Recognition of a bacterial glutaredoxin by an antibody Fv

The site on this glutaredoxin from Gammaproteobacteria mixes two kinds of chemistry. Aliphatic and aromatic side chains from its strands and a neighboring helix lie among acidic residues, so a binder must cover nonpolar surface while accommodating carboxylates that are costly to strip of water.

Target sequence: MNEVVIFTTRWCPFCIRAKALLDRKAVVYQEVAVDGDAAMRQEMAEAAGATSVPQIWIGGQHIGGCDQLYGLERSGGLDPLLAC

Starting antibody Fv: VH: QVQLQESGPGLVKPSETLSLTCTVSGGSSDIRSSTLGWIRQPPGKGLEWIGSIRHTVLIKYNPSLKSRVTISVDTSKNQFSLKMNSMTAADTAVYYCARGDDLDPELSRKSRAYPFDYWGQGTLVTVSS VL: QSALTQPPSVSGAPGQRVAISCTGSSASIDPSDYFHWYQQLPRTAPKLLIYGNTKRASGVPDRFSGSQSGTSASLVITGLQPEDEADYFCQSYDKVSKAWVFGTGTKVTVL

A model of the two together, with the target as the first chain:
Amino acid sequence: MNEVVIFTTRWCPFCIRAKALLDRKAVVYQEVAVDGDAAMRQEMAEAAGATSVPQIWIGGQHIGGCDQLYGLERSGGLDPLLAC
Amino acid sequence: QVQLQESGPGLVKPSETLSLTCTVSGGSSDIRSSTLGWIRQPPGKGLEWIGSIRHTVLIKYNPSLKSRVTISVDTSKNQFSLKMNSMTAADTAVYYCARGDDLDPELSRKSRAYPFDYWGQGTLVTVSS
Amino acid sequence: QSALTQPPSVSGAPGQRVAISCTGSSASIDPSDYFHWYQQLPRTAPKLLIYGNTKRASGVPDRFSGSQSGTSASLVITGLQPEDEADYFCQSYDKVSKAWVFGTGTKVTVL
């Protein structure tokens, strides 16, 4: 299984929605909270090319945010990415 | 006790690619939340930061080296690696791997350059024909 | 050239006080960035000494202290001992090169 990393803030509705999809797939993911951490948020934004949360990586590949994750699920692309 | 050990070739021919691996052992050994870095030191000279990776996906490279450097992590083996292309004699140095844990959350939130509290013993890489 | 300049050497007799400067240009160094210090004994890896300008790493004697003023930092060793003979490097962030930078290094000699 590829490793999943998700960057979040505490009360972010899109973060909750993204995690719900991952939870339904029984994915063990690393959650990195960026609440009150301007330096970490800037590092995330530079790595992602976007400032919003969530930001998701699967197997070292940047996926994007919640919409991109659900788009992969709808297209059938998510399960192959999660698989090694 | 956290321990770091570099492994890889000590001799590299010009234009070839250096490949080094750092194995992290002891202590908690989980490297996912640590800052992991590569630093080099030419004989008799100072320290040069090559690059760092944090949370397995937040990669930063020294811009002077960025075009030819790749850092990666294999969390299943508790290892991280350095690949440096197009080696020249100027790249002859002792190469260190290093790890920085969160010593102070307030400091971590404000730091753009993190301290390294664990270092490997270093490995000399000589580039010669 | 490093954005952090240190004197090449300083010396002192046992028991004396020595100070090592780490001078950063305001063009490259932001006063809000932290300085860290490393000790490198002969033929060994660097060892973290001071982090976050003033905090001592685990096991570092209190005769080592650090401070920051503007874009520069200082490491002070009081009660200098023979085992303090080593190279010392500061570290910070260079906002121009966008690199983690080490100072040019200072050799401390115990007379």

All structures and outcomes here are computational predictions, judged at the binding interface, and none is measured. Binder residues carry H: for the heavy chain or L: for the light chain, target residues carry no prefix, and numbering is sequential along each chain. Each mutant is built from and compared with the template, the best design so far.

At the outset, CDR-H2 lays H:Val57 and H:Leu58 on the nonpolar surface around Phe7, while H:Arg32, H:Arg54 and H:Lys60 form salt bridges with Glu3, Glu43 and Glu46, respectively.

(1) The reading on H:R109S is probably no real difference in affinity, and the template stays. In CDR-H3, H:Arg109 packs against Asp37 in a target loop, and serine keeps that contact. The arginine forms no salt bridge there, which may explain why its charge is dispensable.

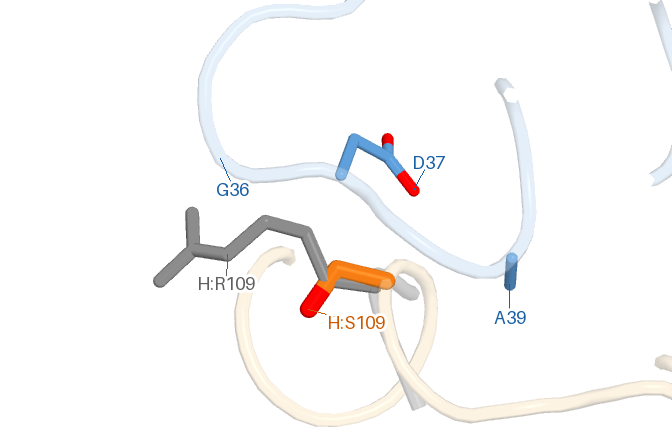
H:R109S beside Gly36, Asp37 and Ala39, with the old side chain in gray, the new one in orange and target residues in blue. These views use one predicted model apiece and draw its polar contacts as dashes; only those that persist from model to model count as bonds in the text.

(2) With H:R112L, the modelled interface is likely better than the template's. The CDR-H3 arginine has no persistent partner, whereas leucine rests on Ala39 and Gln42 of the helix. Covering this surface with a nonpolar side chain plausibly outweighs the accompanying loss of packing between H:Lys60 and Glu43. The mutant becomes the template.

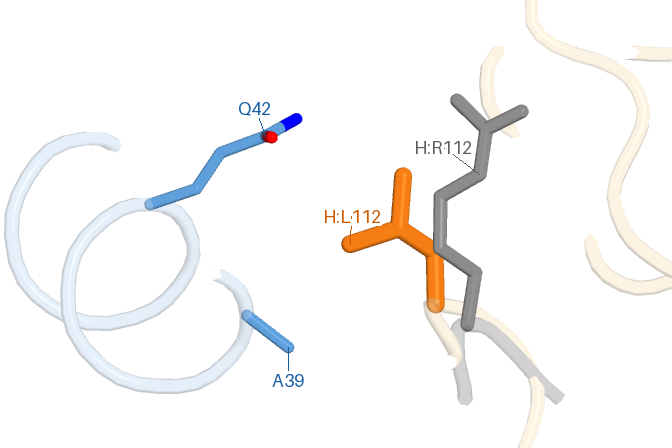
H:R112L with Ala39 and Gln42.

(3) Relative to the template, H:K60L with H:S111N seems to disfavor complex formation in the prediction. Leucine at H:60 packs on Glu43 but cannot reproduce the lysine's salt bridge to Glu46, while H:111 only grazes Ala39 as either serine or asparagine. The lost ion pair is the likelier cause, though the substitutions are not separated. Neither is kept.

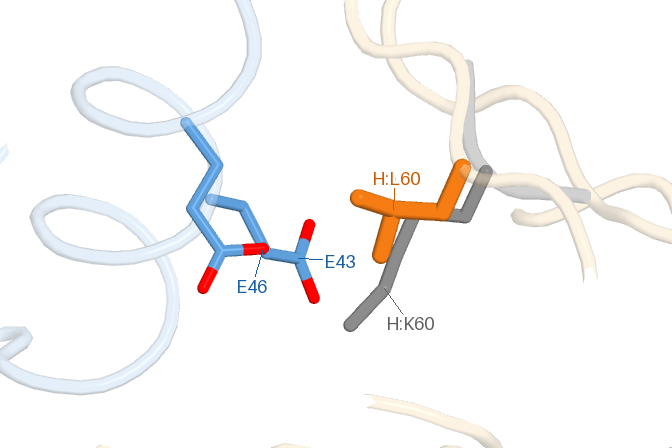
H:K60L with Glu43 and Glu46.

(4) For the H:R54I mutant, predicted affinity declines. H:Arg54 in CDR-H2 packs on Met40 and pairs with Glu43; isoleucine touches both but offers no charge. H:Leu58 gains contact with Ala47 and Trp57, and H:Arg32 trades packing on Gln30 for a backbone hydrogen bond. These gains may not repay the lost salt bridge, and the template stands.

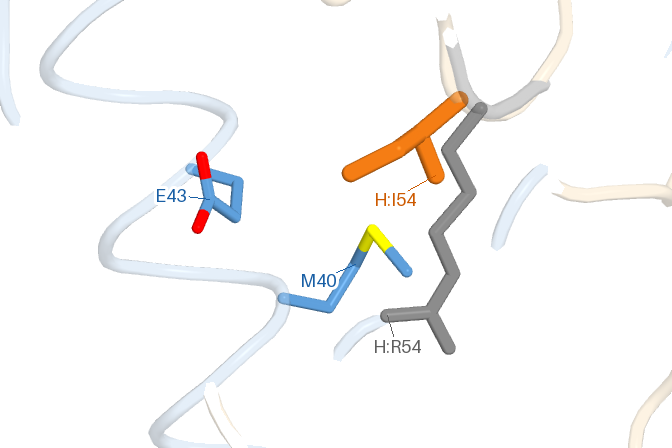
H:R54I with Met40 and Glu43.

(5) Together, H:S33P, H:R109S and H:D117N likely make the Fv a tighter binder in the model, and all three are carried forward. H:Ser109 retains the packing on Asp37 and the backbone-to-backbone hydrogen bond to Ala39, and adds another to Ala38, while H:Arg54 loses its packing on Met40. Positions H:33 and H:117 make no lasting target contact before or after. Proline may stiffen CDR-H1, and asparagine removes a negative charge from a binder facing an acidic site. No single substitution can be credited, and H:R109S alone was neutral earlier.

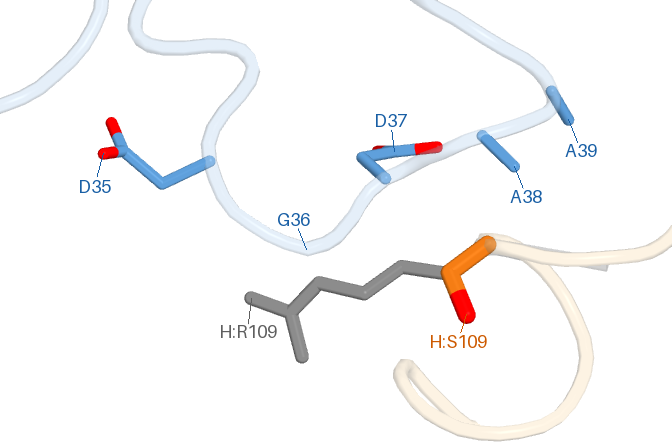
H:R109S with the target segment from Asp35 to Ala39.

(6) On this template, H:R54I is predicted to weaken binding and is not adopted. The arginine now only brushes Met40, and isoleucine packs on both Met40 and Glu43. H:Leu58 again reaches Ala47 and Trp57, H:Lys60 gains a salt bridge to Glu43, and H:Arg32 loses its packing on Gln30. With no arginine salt bridge to lose this time, the contacts do not readily explain the decline.

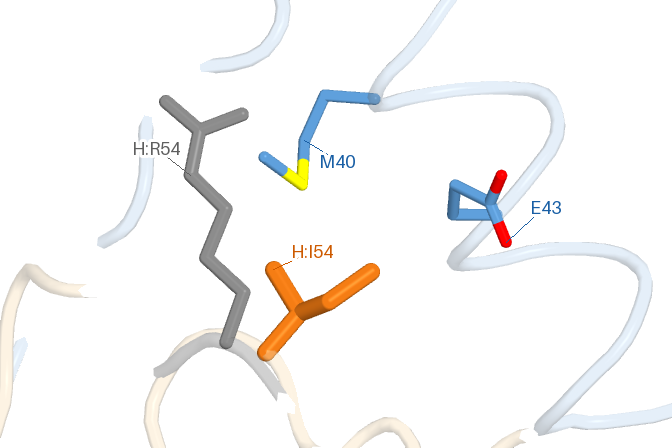
H:R54I beside Met40 and Glu43.

(7) The reading on H:R32S, H:T56Y and H:K60H together is probably a large loss in affinity, so the template stays. Serine at H:32 and histidine at H:60 replace packing on Gln30 and Glu43, respectively, with hydrogen bonds. Tyrosine packs on Val5 and Gln30 where H:Thr56 only skimmed Glu3 and Val5, and H:Arg54 regains its salt bridge. The new contacts do not account for the loss; removing two cations near an acidic surface may contribute.

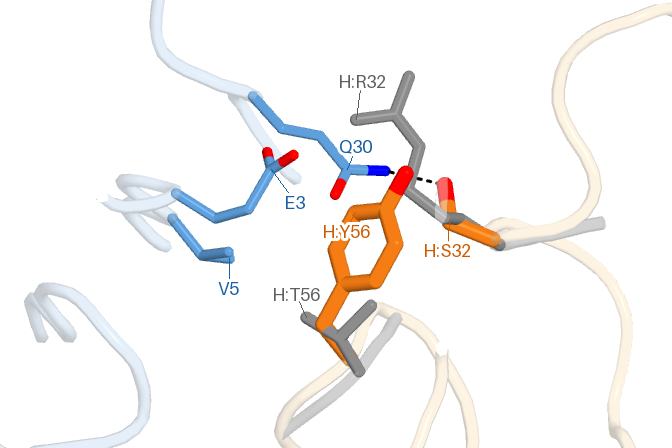
H:T56Y and H:R32S with Glu3, Val5 and Gln30.

(8) With H:L58F, H:S109P and H:N117A, the modelled interface is likely far worse than the template's, and none is retained. Phenylalanine adds Met40 and Ala47 to the leucine's contacts with Phe7, Glu43 and Met44, but neighboring H:Val57 loses Val5. Proline, which has no amide hydrogen, barely reaches the target at H:109, and the backbone hydrogen bonds to Ala38 and Ala39 disappear. H:117 remains out of contact. Either crowding in CDR-H2 or the lost backbone pairing could be responsible.

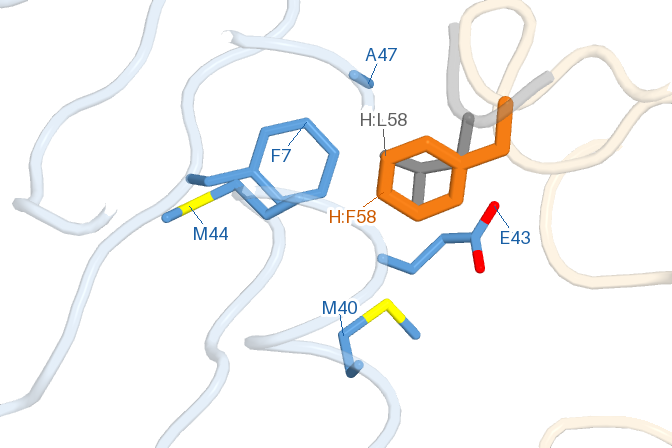
H:L58F with Phe7, Met40, Glu43, Met44 and Ala47.

(9) Relative to the template, H:R54Q with H:L58W seems to disfavor complex formation strongly, and the prediction yields no reliable binding geometry. H:Arg54 had only a marginal contact with Met40, whereas H:Leu58 sat against Phe7, Glu43 and Met44. An indole may be too large for that space, though the glutamine's share is unknown. Both are dropped.

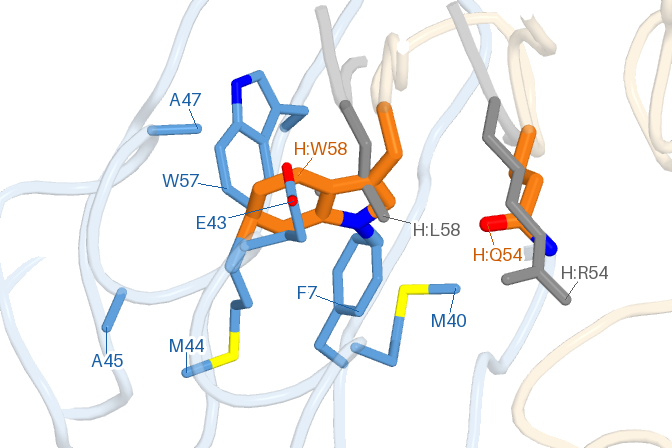
H:L58W and H:R54Q with target residues including Phe7, Met40, Glu43, Met44 and Trp57.

(10) For the H:V57S mutant, predicted affinity falls, and valine stays. Its branched side chain packs on Val5, Phe7 and Trp57 of the target's strands, while serine keeps only Trp57. H:His55 picks up contact with Phe7, but a small hydroxyl side chain is probably a poor cover for this hydrophobic patch.

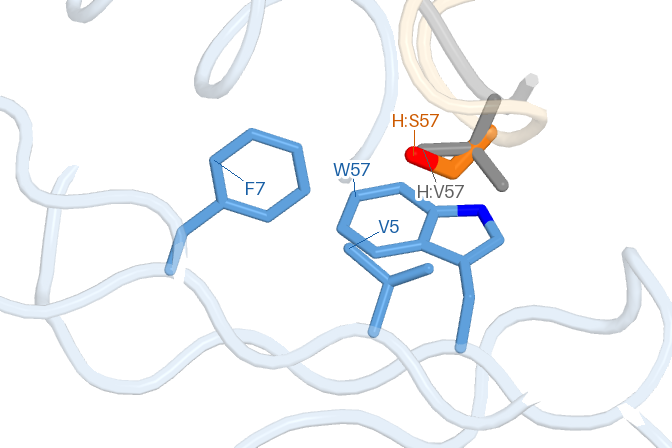
H:V57S with Val5, Phe7 and Trp57.

(11) H:K60P likely makes the Fv a much looser binder, with no dependable pose in the model. The lysine lies against Glu43 in this template. Proline removes both its reach and its charge, and may also distort the backbone flanking CDR-H2. The template is unchanged.

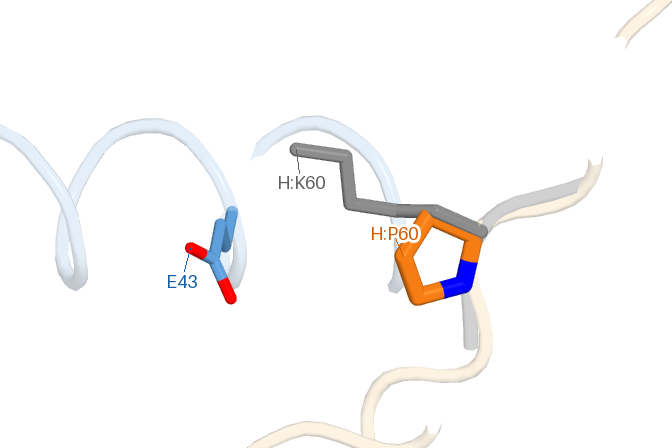
H:K60P near Glu43, with the mutant laid onto the template's pose.

(12) The combination of H:R32Q, H:V57M and H:L112W is predicted to weaken binding greatly and is set aside. The mutant cannot be placed on the target with confidence. It alters three packing sites at once: H:Arg32 on Gln30, H:Val57 on Val5, Phe7 and Trp57, and H:Leu112 on Ala39 and Gln42. Methionine and tryptophan are hydrophobic but may fit poorly; the cause cannot be assigned.

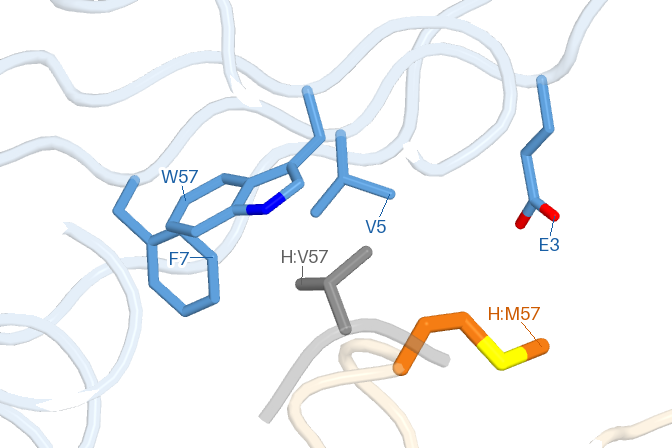
H:V57M with Glu3, Val5, Phe7 and Trp57, the mutant being laid onto the template's pose.

(13) The reading on L:S97Q with L:W100T is probably a gain in affinity, and this mutant becomes the template. Neither CDR-L3 position holds a contact with the target, before or after. In the heavy chain, however, H:Thr56 now packs on Glu3 and hydrogen bonds to it. The effect appears indirect, perhaps a shift in how the light chain supports the heavy-chain loops.

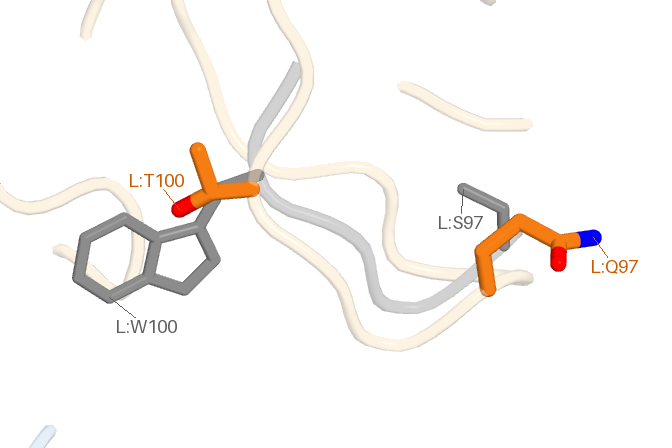
L:S97Q and L:W100T, with no target residue close enough to be drawn.

(14) With H:R32A, H:V57A and H:K60H, the modelled interface is likely far worse than the template's, and no credible pose emerges. The alanines truncate the side chains that meet Gln30 and the Val5, Phe7 and Trp57 patch. Histidine, shorter and mostly neutral, is unlikely to replace the salt bridges that H:Lys60 now makes to Glu43 and Glu46. The losses plausibly compound, and the template stands.

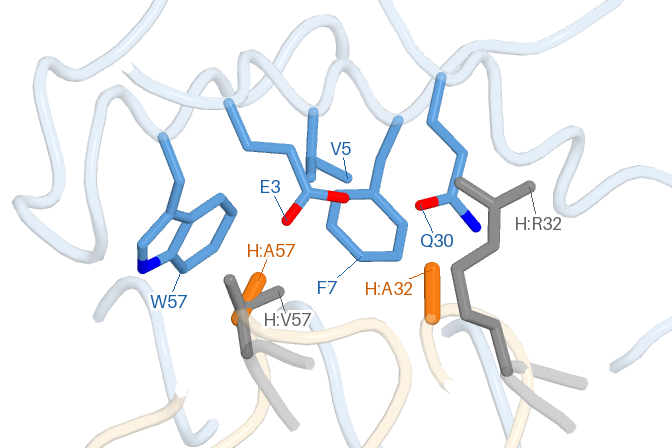
H:V57A and H:R32A with Glu3, Val5, Phe7, Gln30 and Trp57.

(15) Relative to the template, H:R32I with H:T56N seems to disfavor the predicted complex strongly, and neither is kept. Isoleucine still packs on Gln30. Asparagine preserves the threonine's hydrogen bond to Glu3 but not its packing, and framework H:Thr75 gains a hydrogen bond to Glu3. Such modest changes explain little of so large a drop, although the loss of positive charge near Glu3 may matter.

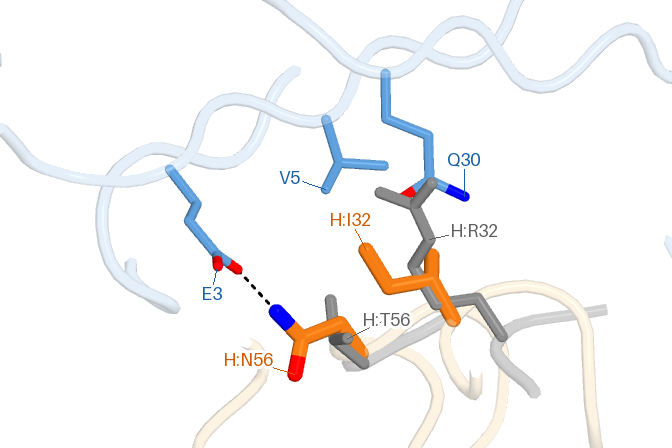
H:T56N and H:R32I with Glu3, Val5 and Gln30.

(16) For the H:T56S mutant, predicted affinity holds steady, and the template keeps its threonine. Serine maintains the hydrogen bond to Glu3 and gives up the packing against it. The threonine's methyl group therefore appears to contribute little.

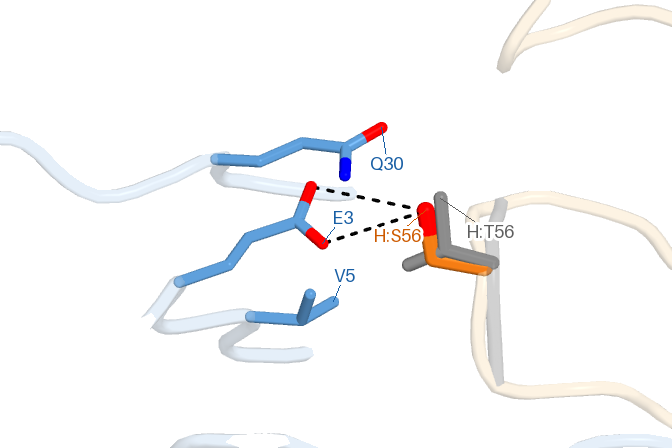
H:T56S with Glu3, Val5 and Gln30.

(17) H:L58Y likely makes the Fv a far looser binder, leaving the model without a trustworthy pose. Leucine, which packs on Phe7 and Glu43, is retained. This single substitution supports the inference from the phenylalanine and tryptophan mutants that the space between strand and helix accommodates an aromatic ring poorly.

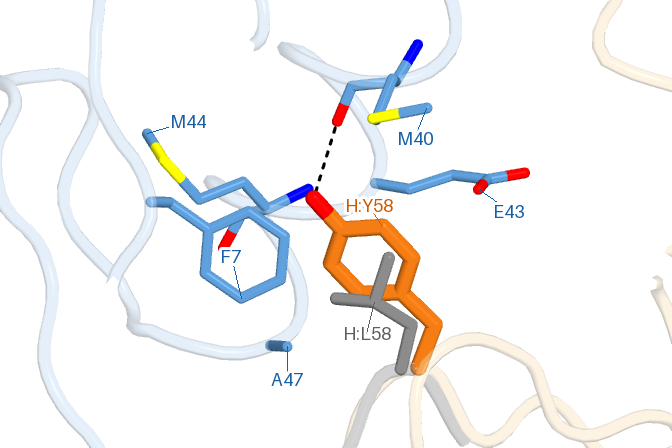
H:L58Y with Phe7, Met40, Glu43, Met44 and Ala47.

(18) H:R54I with H:Y114K is predicted to improve binding, and both are adopted. Isoleucine packs on Met40 and Glu43 where arginine only grazed Met40, and H:Leu58 extends to Ala47 and Trp57. The CDR-H3 lysine lightly touches Ala39, where tyrosine had no stable contact. H:Thr56 releases Glu3 as H:Thr75 hydrogen bonds to it. Since H:R54I alone was unfavorable twice, its value appears to depend on context. H:Lys114 may restore the positive charge given up at H:54, but the light chain also differs from those earlier templates.

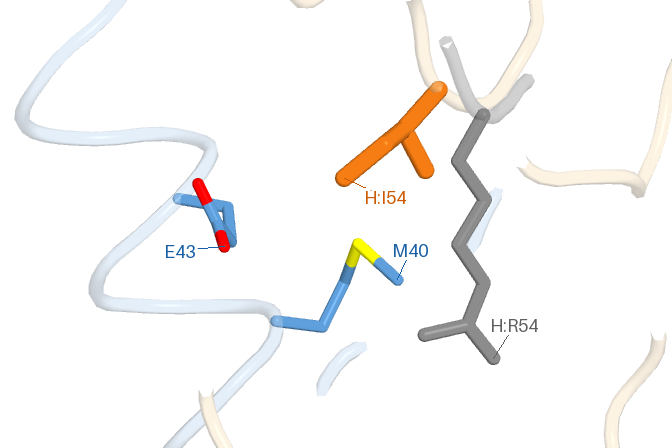
H:R54I against Met40 and Glu43.

The last mutant is the best design overall, with a confidently modelled interface and predicted binding far better than at the start. It carries H:S33P, H:R54I, H:R109S, H:R112L, H:Y114K, H:D117N, L:S97Q and L:W100T.

Final sequence: VH: QVQLQESGPGLVKPSETLSLTCTVSGGSSDIRPSTLGWIRQPPGKGLEWIGSIIHTVLIKYNPSLKSRVTISVDTSKNQFSLKMNSMTAADTAVYYCARGDDLDPELSSKSLAKPFNYWGQGTLVTVSS VL: QSALTQPPSVSGAPGQRVAISCTGSSASIDPSDYFHWYQQLPRTAPKLLIYGNTKRASGVPDRFSGSQSGTSASLVITGLQPEDEADYFCQSYDKVQKATVFGTGTKVTVL

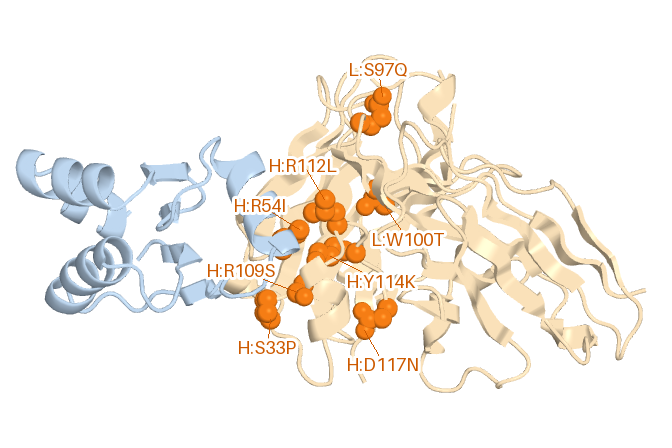
The whole final complex, with the target in pale blue, the binder in pale orange and side chains that differ from the start as orange spheres.

For this target, the predictions favor an aliphatic center bordered by positive charge. H:Val57 covers Val5, Phe7 and Trp57, and H:Leu58 fits among Phe7, Glu43, Met44, Ala47 and Trp57. Beside them, H:His55 packs on Val32 and Met40 and hydrogen bonds to Gln30. At the edges, long cationic side chains suit the glutamates: H:Arg32 pairs with Glu3, which H:Thr75 also engages, and H:Lys60 pairs with Glu43 and Glu46. In CDR-H3, leucine is favored at H:112 against Ala39, Gln42 and Glu43, along with an H:109 residue that permits backbone pairing with Ala38 and Ala39.

The predictions argue against aromatic rings at H:58, a small polar residue at H:57 and proline at H:60. Proline at H:109 and neutral replacements for H:Arg32 or H:Lys60 also fare poorly, though this evidence comes mostly from combined substitutions. Isoleucine at H:54 is favored only in the final setting, alongside H:Lys114.